Engineer: The target is a DUF306 domain-containing protein from Corynebacterium: MRTPVRGTGVVTVLVTSALLLTACGDDDRAPADVTDIRWQVTAVGDASFAAAAQARTWLALGANSFTGSSGCVQFTGTLDWSGSGDSATVTFSDIATRTDGSCIPGDEFNAGQITDLLDDGPLRWTYNDANTLRHLRLWVDGDPSNGISFAG

The starting minibinder is: DEEEFFKMLEELEKELEKEYGYEIELFYEDNYFIMHLKNDKGRRQQYVVLGSMEELADYDFLYEILKLMIEDFEEYLKEEEQ

Structure prediction before any mutation:
Amino acid sequence: MRTPVRGTGVVTVLVTSALLLTACGDDDRAPADVTDIRWQVTAVGDASFAAAAQARTWLALGANSFTGSSGCVQFTGTLDWSGSGDSATVTFSDIATRTDGSCIPGDEFNAGQITDLLDDGPLRWTYNDANTLRHLRLWVDGDPSNGISFAG
Amino acid sequence: DEEEFFKMLEELEKELEKEYGYEIELFYEDNYFIMHLKNDKGRRQQYVVLGSMEELADYDFLYEILKLMIEDFEEYLKEEEQ
Repeated sequence: MRTPVRGTGVVTVLVTSALLLTACGDDDRAPADVTDIRWQVTAVGDASFAAAAQARTWLALGANSFTGSSGCVQFTGTLDWSGSGDSATVTFSDIATRTDGSCIPGDEFNAGQITDLLDDGPLRWTYNDANTLRHLRLWVDGDPSNGISFAG
Repeated sequence: DEEEFFKMLEELEKELEKEYGYEIELFYEDNYFIMHLKNDKGRRQQYVVLGSMEELADYDFLYEILKLMIEDFEEYLKEEEQ
């Protein structure tokens, strides 16, 4: 199913507004396979997270927003899913953190590693569900080692 | 030693179920250690660690990791009380 062709002239877009009512924005919607899952972080950058960090860090990705945690640090923010197939990206913005309760060592450092990666502009991503678990990876376009890996 | 690792998991399940009162199941498959937690009201959550048997084959180490996961589960339960 092709998306409706957008009008290319401002004047023609307004004149054909009934045709534009058939426009569908579903092509850039959040992928159902990755939304509404508690994604535990297993690695940021070149290094696997230590087991204790994996136990305390996660993200949940929605259609337009995300939440997450690194122990005592809670994250929230905005998502923008764009493109499809090999050009699919997700962009994180309006990333906010708050600290709730008492931290243990590593909570704040891990939070910083996660949020710094997410804040690097559009991220490429892949998903697969081999071996009874689901796997997600996001990475900076053109820099595959600068990414974040999850299991869920 | 694989047999000793799975025996250790059984011992951890028993000890943590006694300590916390949750239903706890521990699995290990393809370098993933997995814990399923369920409370007496049917609330449940899954926890995962990517790691080799060699990295995880220490009772006290794994016990402390599992406690972190169970403490996260307890925070999850508090949020749902709203």

Where do they meet?

Analyst: The binder's third strand lies along target Arg38, Gln40, Thr42 and Gln54, while its second strand covers Leu133 and His135. Its second helix faces the target's helical Ala51, Ala52, Ala55 and Arg56, and also reaches Arg38. All the structures and binding verdicts here are computed, not measured.

Engineer: Can I order E75D without worrying about losing binding?

Analyst: No, binding likely drops. Neither Glu nor Asp at this position on the binder's second helix holds a steady target contact, so the contacts don't explain it.

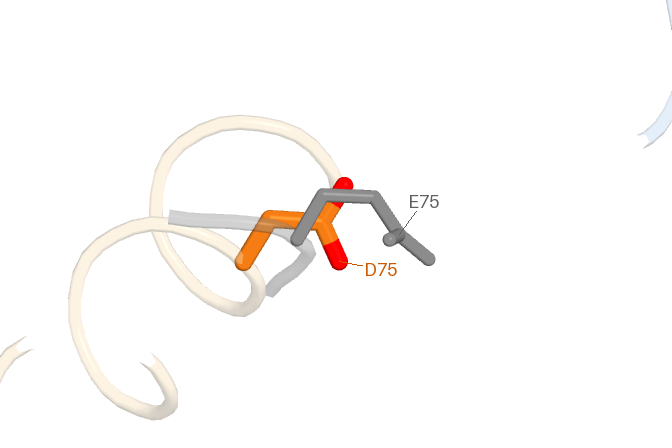
E75D, with no target residue near enough to draw; close-ups show old side chains in gray, new ones in orange and target residues in blue. Here and below, any dashes link polar atoms that lie close in one sampled model; only those that persist from model to model count as bonds in the text.

Engineer: Assuming E29L+Q46L were built, would it beat the incumbent, our best so far?

Analyst: Probably not; it should fall short. On the binder's strands, Leu29 meets target Asn131 and Leu46 rests against Leu133 and Gly152, where the polar originals only grazed the target. However, binder Val49 loses target Gln54.

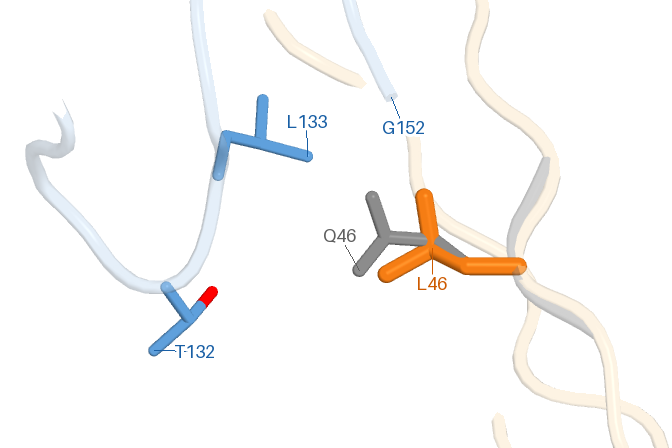
Q46L near target Thr132, Leu133 and Gly152, with the old binder laid onto the new pose.

Engineer: Characterise the effect of F61S on binding.

Analyst: Unfavourable, by prediction. Phe61 on the binder's second helix covers target Ala51, and serine makes no steady contact. That small hydrophobic surface probably benefits from a bulky cover.

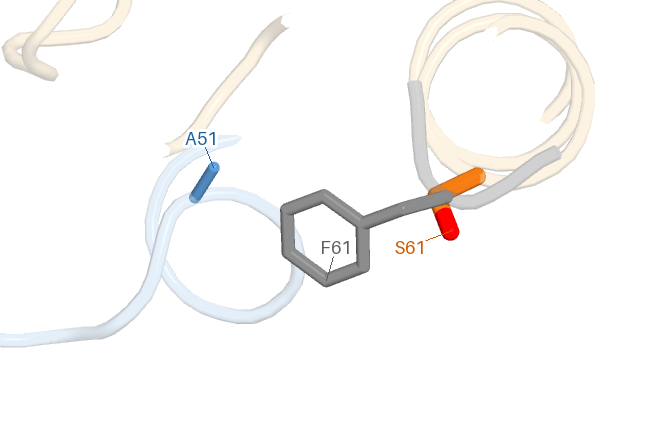
F61S beside target Ala51.

Engineer: How does D72N affect recognition of the target?

Analyst: Recognition is predicted to suffer. Binder Asp72, on the same helix, forms a salt bridge with target Arg38. Neutral Asn only leans against it, and the lost charge pairing may be the cost in this background.

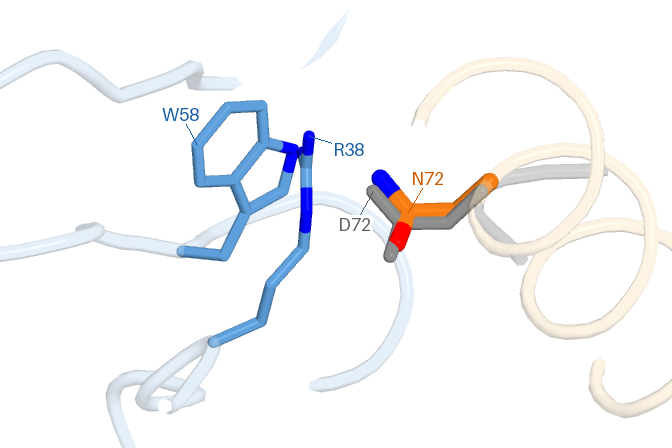
D72N near target Arg38 and Trp58, with the old binder laid onto the new pose.

Engineer: Would Q46E+L50Y+F61Y be preferred over the incumbent?

Analyst: No, the incumbent should bind far better. Binder position 46 stays peripheral, and Tyr50 keeps leucine's contacts with target Thr42 and Gln54. Binder Tyr61 only brushes target Ala51, and binder Val48 loses target Leu133. Weaker hydrophobic contact may contribute, but no single change can be blamed.

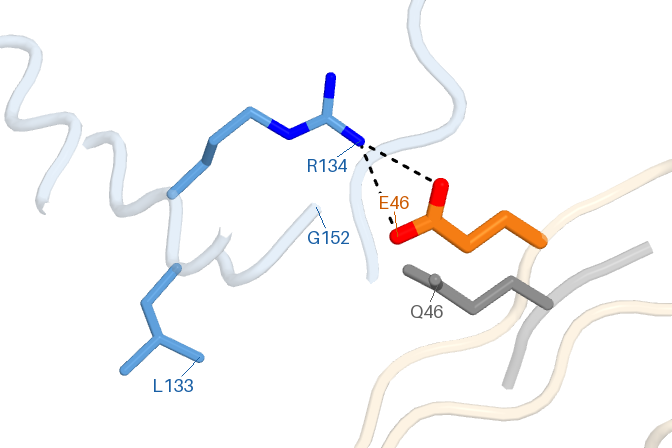
Q46E near target Leu133, Arg134 and Gly152.

Engineer: Quick question: does Q45R+V48A+L68D make it bind better?

Analyst: Yes, predicted binding goes up, and this mutant becomes the incumbent. Binder Asp68 turns a leucine's contact with target Arg56 into a salt bridge. On the third strand, Arg45 hydrogen-bonds to target Arg38's backbone despite their like charges. Binder Ala48 gives up target Ala151 but keeps Leu133 and the backbone bond to Gln40. Any of these changes could contribute.

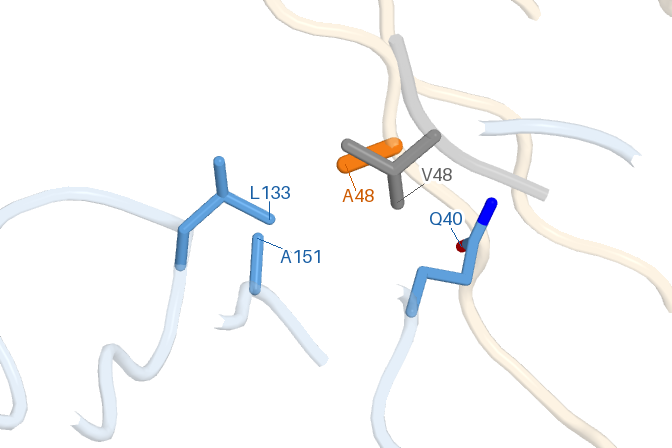
V48A near target Gln40, Leu133 and Ala151.

Engineer: Can I order I65M+Y76F without risking binding?

Analyst: No, expect a drop. On the second helix, Met65 keeps target Ala51 and Ala55 but loses Ala52, and Phe76 lacks tyrosine's faint touch on Arg38. Branched isoleucine may fit the alanine patch better, though the changes aren't separated.

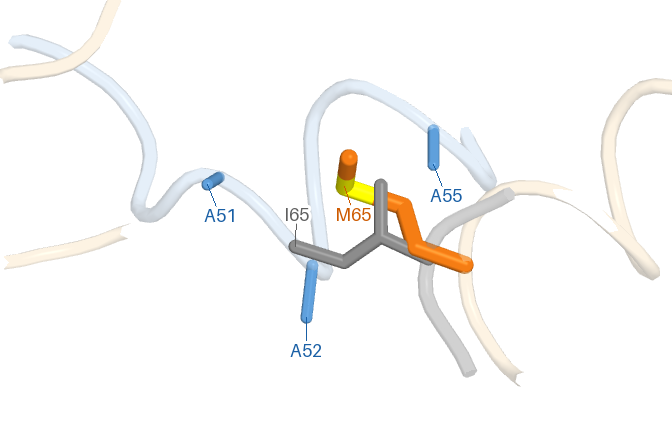
I65M beside target Ala51, Ala52 and Ala55.

Engineer: If Y32H+Y47F+E79Q were built, would it beat the incumbent?

Analyst: Probably not; it should fall far short. Binder His32 loses tyrosine's contact with target His135, and Gln79 gives up a salt bridge to Arg38, while Phe47 still meets Gln40. The pose shifts, and binder Ala48 loses its hold on target Gln40 and Leu133.

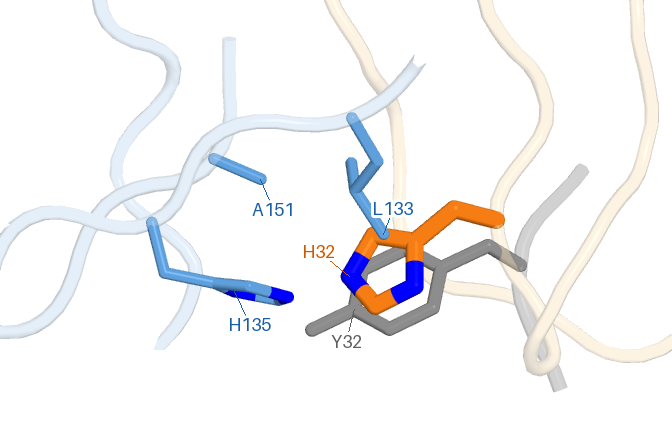
Y32H near target Leu133, His135 and Ala151.

Engineer: Characterise the effect of Y32S+I34M.

Analyst: Unfavourable in the model. On the second strand, Ser32 hardly reaches target Leu133 and loses His135. Binder Met34 keeps target Leu133 and adds Thr132 as the pose moves. Serine is plausibly too small to replace the tyrosine ring.

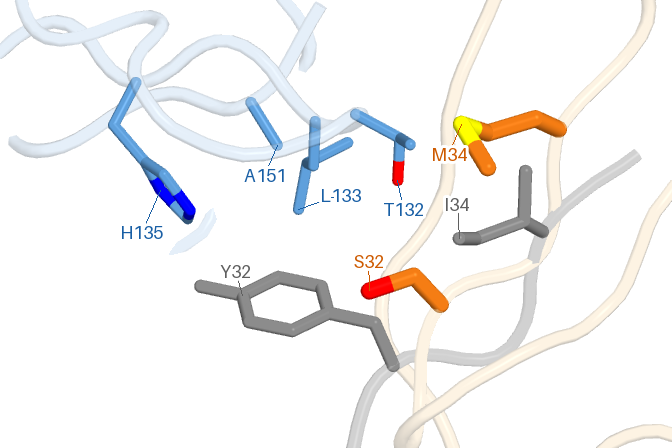
I34M and Y32S near target Thr132, Leu133, His135 and Ala151.

Engineer: Help me understand what Y47M+D68E does to recognition.

Analyst: It is predicted to suffer badly. Binder Glu68 keeps the charge but loses the salt bridge to target Arg56, so side-chain length may matter. Binder Met47 still meets target Gln40, but the pose shifts and binder Ala48's backbone bond goes. Either change could be responsible.

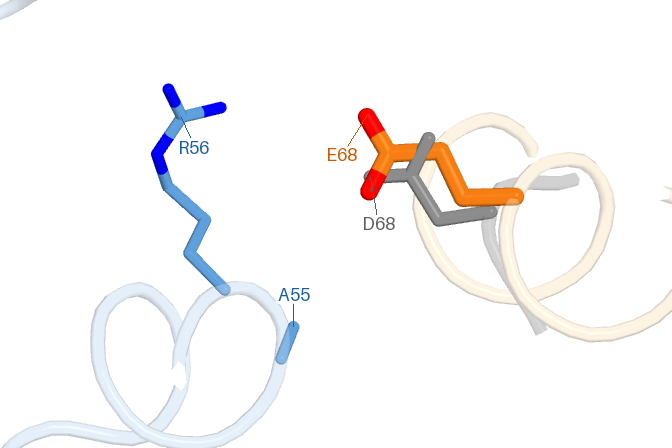
D68E near target Ala55 and Arg56, with the old binder laid onto the new pose.

Engineer: Would D30G+A48G+L56I be preferred for engaging the target?

Analyst: No, the incumbent should bind better. Binder loop positions 30 and 56 have little or no contact either way. Binder Gly48 loses target Leu133 and the backbone bond to Gln40, perhaps because glycine has no side chain and loosens the strand.

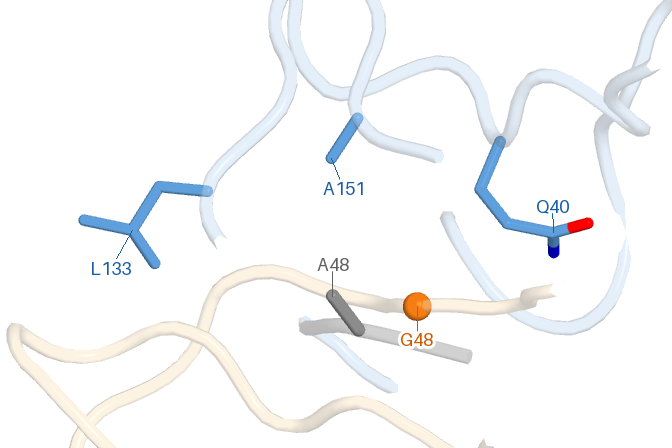
A48G near target Gln40, Leu133 and Ala151.

Engineer: Does Y47M+A48S+L50G improve binding?

Analyst: No, it's predicted to bind worse. In a shifted pose, binder Ser48 trades target Gln40 and Leu133 for a hydrogen bond to Gly152's backbone. Binder Met47 adds target Arg38, and Gly50 keeps its backbone bond to Gln54. A polar residue at 48 may misalign the strand, but it isn't tested alone.

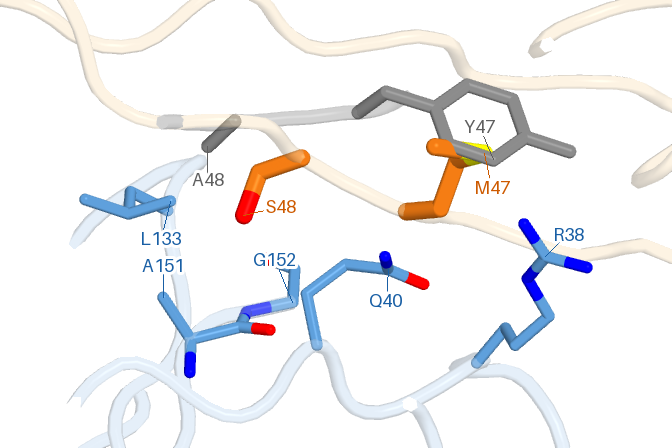
A48S and Y47M near target Arg38, Gln40, Leu133, Ala151 and Gly152.

Engineer: Can I order A48V without losing binding?

Analyst: No, binding likely falls. Restoring the binder's valine keeps the backbone bond to target Gln40 but exchanges Leu133 for Ala151. This isolated reversal suggests V48A contributes to the earlier gain.

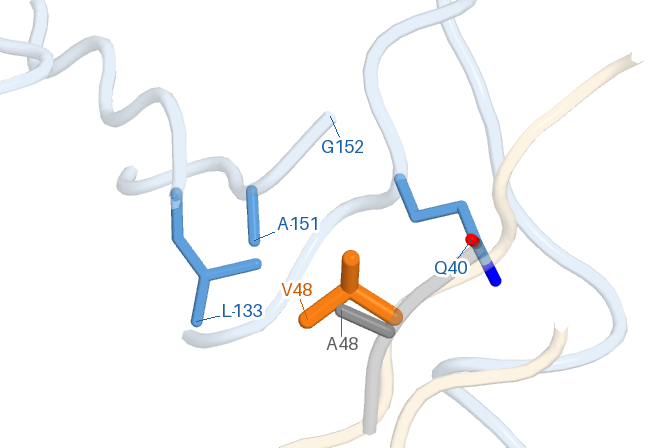
A48V near target Gln40, Leu133, Ala151 and Gly152.

Engineer: Assuming A48P were built, would it beat the incumbent?

Analyst: Most likely, yes, and it takes over. Binder Pro48 keeps target Leu133 and adds Ala151 and Gly152. The backbone bond to Gln40 survives, presumably through proline's carbonyl. Proline often disrupts strands, but its compact ring seems to fit here.

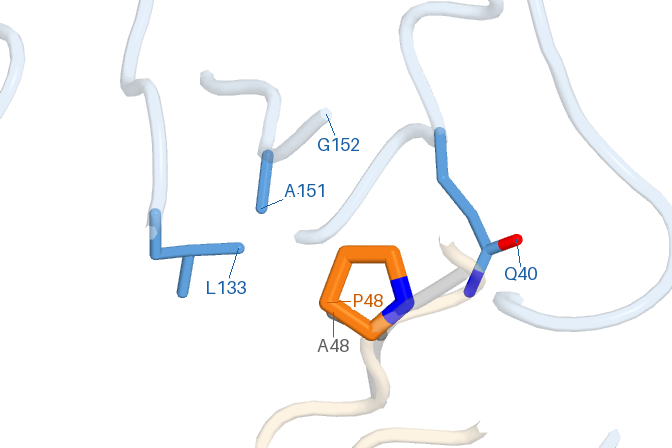
A48P near target Gln40, Leu133, Ala151 and Gly152.

Engineer: Characterise the effect of Y47M alone.

Analyst: Strongly unfavourable, as modelled. Binder Tyr47 now lies against target Arg38, whereas Met only skims Gln40. Binder Asp72 also loses its hydrogen bond to target Trp58, and Asp68 sits less snugly against Arg56. The tyrosine may help seat the neighbouring helix.

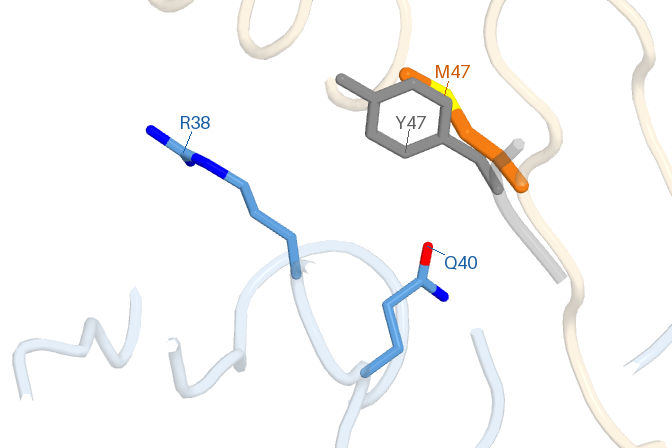
Y47M near target Arg38 and Gln40.

Engineer: How does G51A+D72N affect recognition?

Analyst: Recognition should improve, making this the incumbent. The binder's new loop Ala51 just grazes the target's own Ala51. Binder Asn72 swaps the Arg38 salt bridge and Trp58 bond for a hydrogen bond to Arg38, while binder Glu79 regains a salt bridge to that arginine. Binder Glu55 bonds to target Ala51's backbone. D72N alone fares worse in the starting design, so the gain may reflect G51A or the altered surroundings.

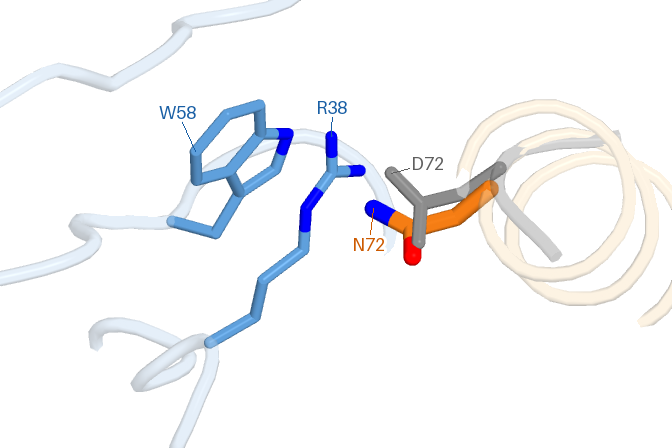
D72N near target Arg38 and Trp58.

Engineer: Would D68G+E75D be preferred over the incumbent?

Analyst: No, the incumbent is predicted to bind far better. Binder Gly68 abandons the salt bridge to target Arg56, and the shorter Asp75 loses the one Glu75 now makes with Arg38. Binder Pro48's backbone bond goes too. Releasing both arginines probably explains much of the drop.

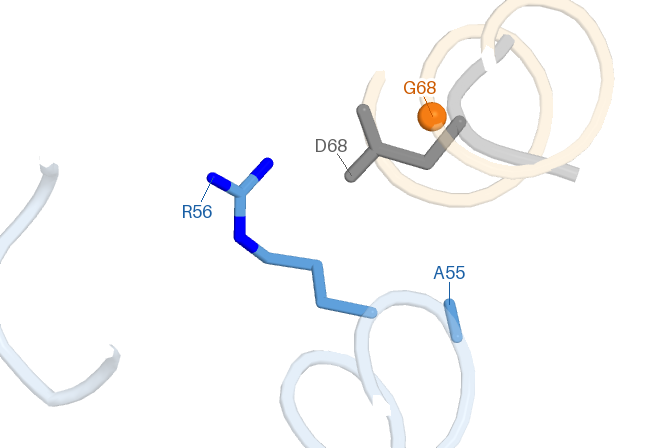
D68G near target Ala55 and Arg56.

Engineer: Quick question: does E11K make it bind better?

Analyst: No, predicted binding stays about the same, and the incumbent stands. This position on the binder's first helix has no steady target contact with either charge.

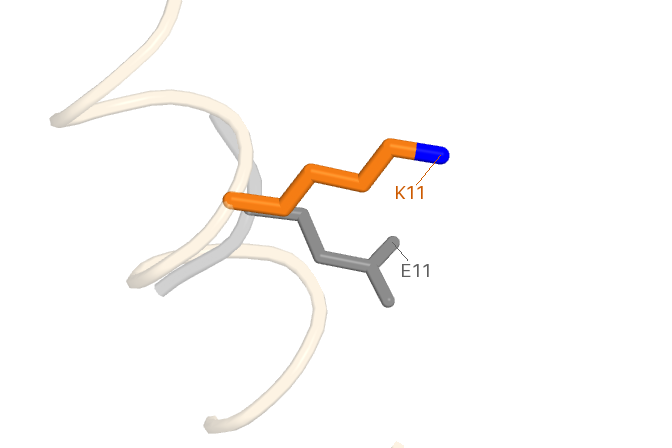
E11K, with no target residue near enough to draw.

Engineer: Can I order Q46K+Y47Q+V49W without worrying about binding?

Analyst: No, binding likely drops sharply. In the incumbent, binder Gln46 bonds to the backbone of target Thr132 and Gly152, Tyr47 skims Gln40, and Val49 contacts Ala51 and Gln54. The mutant has no reliably predicted placement, so its contacts can't explain the drop.

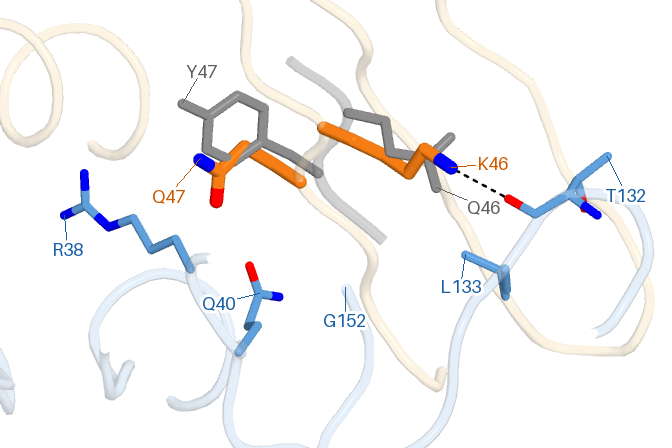
Q46K and Y47Q near target Arg38, Gln40, Thr132, Leu133 and Gly152.

Engineer: Which design comes out best?

Analyst: The one carrying Q45R+V48P+G51A+L68D+D72N: DEEEFFKMLEELEKELEKEYGYEIELFYEDNYFIMHLKNDKGRRRQYPVLASMEELADYDFLYEILKDMIENFEEYLKEEEQ

It is predicted to bind far better than the start, with a confidently modelled interface.

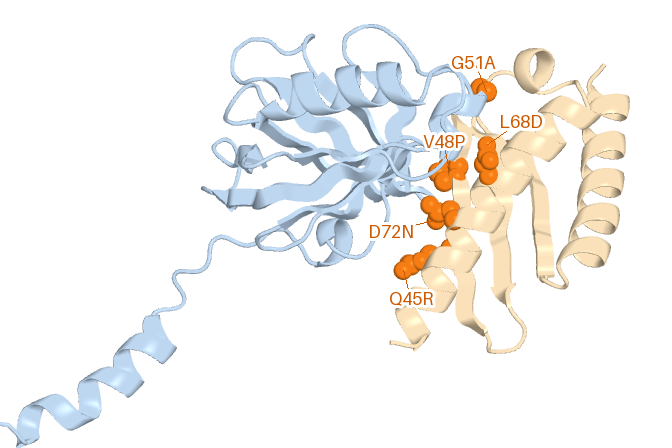
The final complex, with the target in pale blue, the binder in pale orange and side chains that differ from the start as orange spheres.

Engineer: So what does this target want from a binder?

Analyst: The predictions favour a strand held by backbone bonds from binder positions 48 and 50 to target Gln40 and Gln54. Position 48 does best with a compact nonpolar residue against target Leu133: proline, then alanine. They also favour keeping binder Gln46 for hydrogen bonds, Tyr47 beside it, and Tyr32 over target Leu133 and His135.

The target's alanine patch suits hydrophobic cover from binder Val49, Phe61, Ile65 and Met69. Its arginines suit acids of the appropriate length: binder Asp68 for Arg56, and Glu75 and Glu79 for Arg38, alongside polar Asn72 in the final background.

The predictions argue against Met47, Ser61, Asp75 and a return to Val48 in the binder. Gly or Ser at 48, smaller residues at 32, and Glu or Gly at 68 also look unfavourable, though those appear only alongside other changes.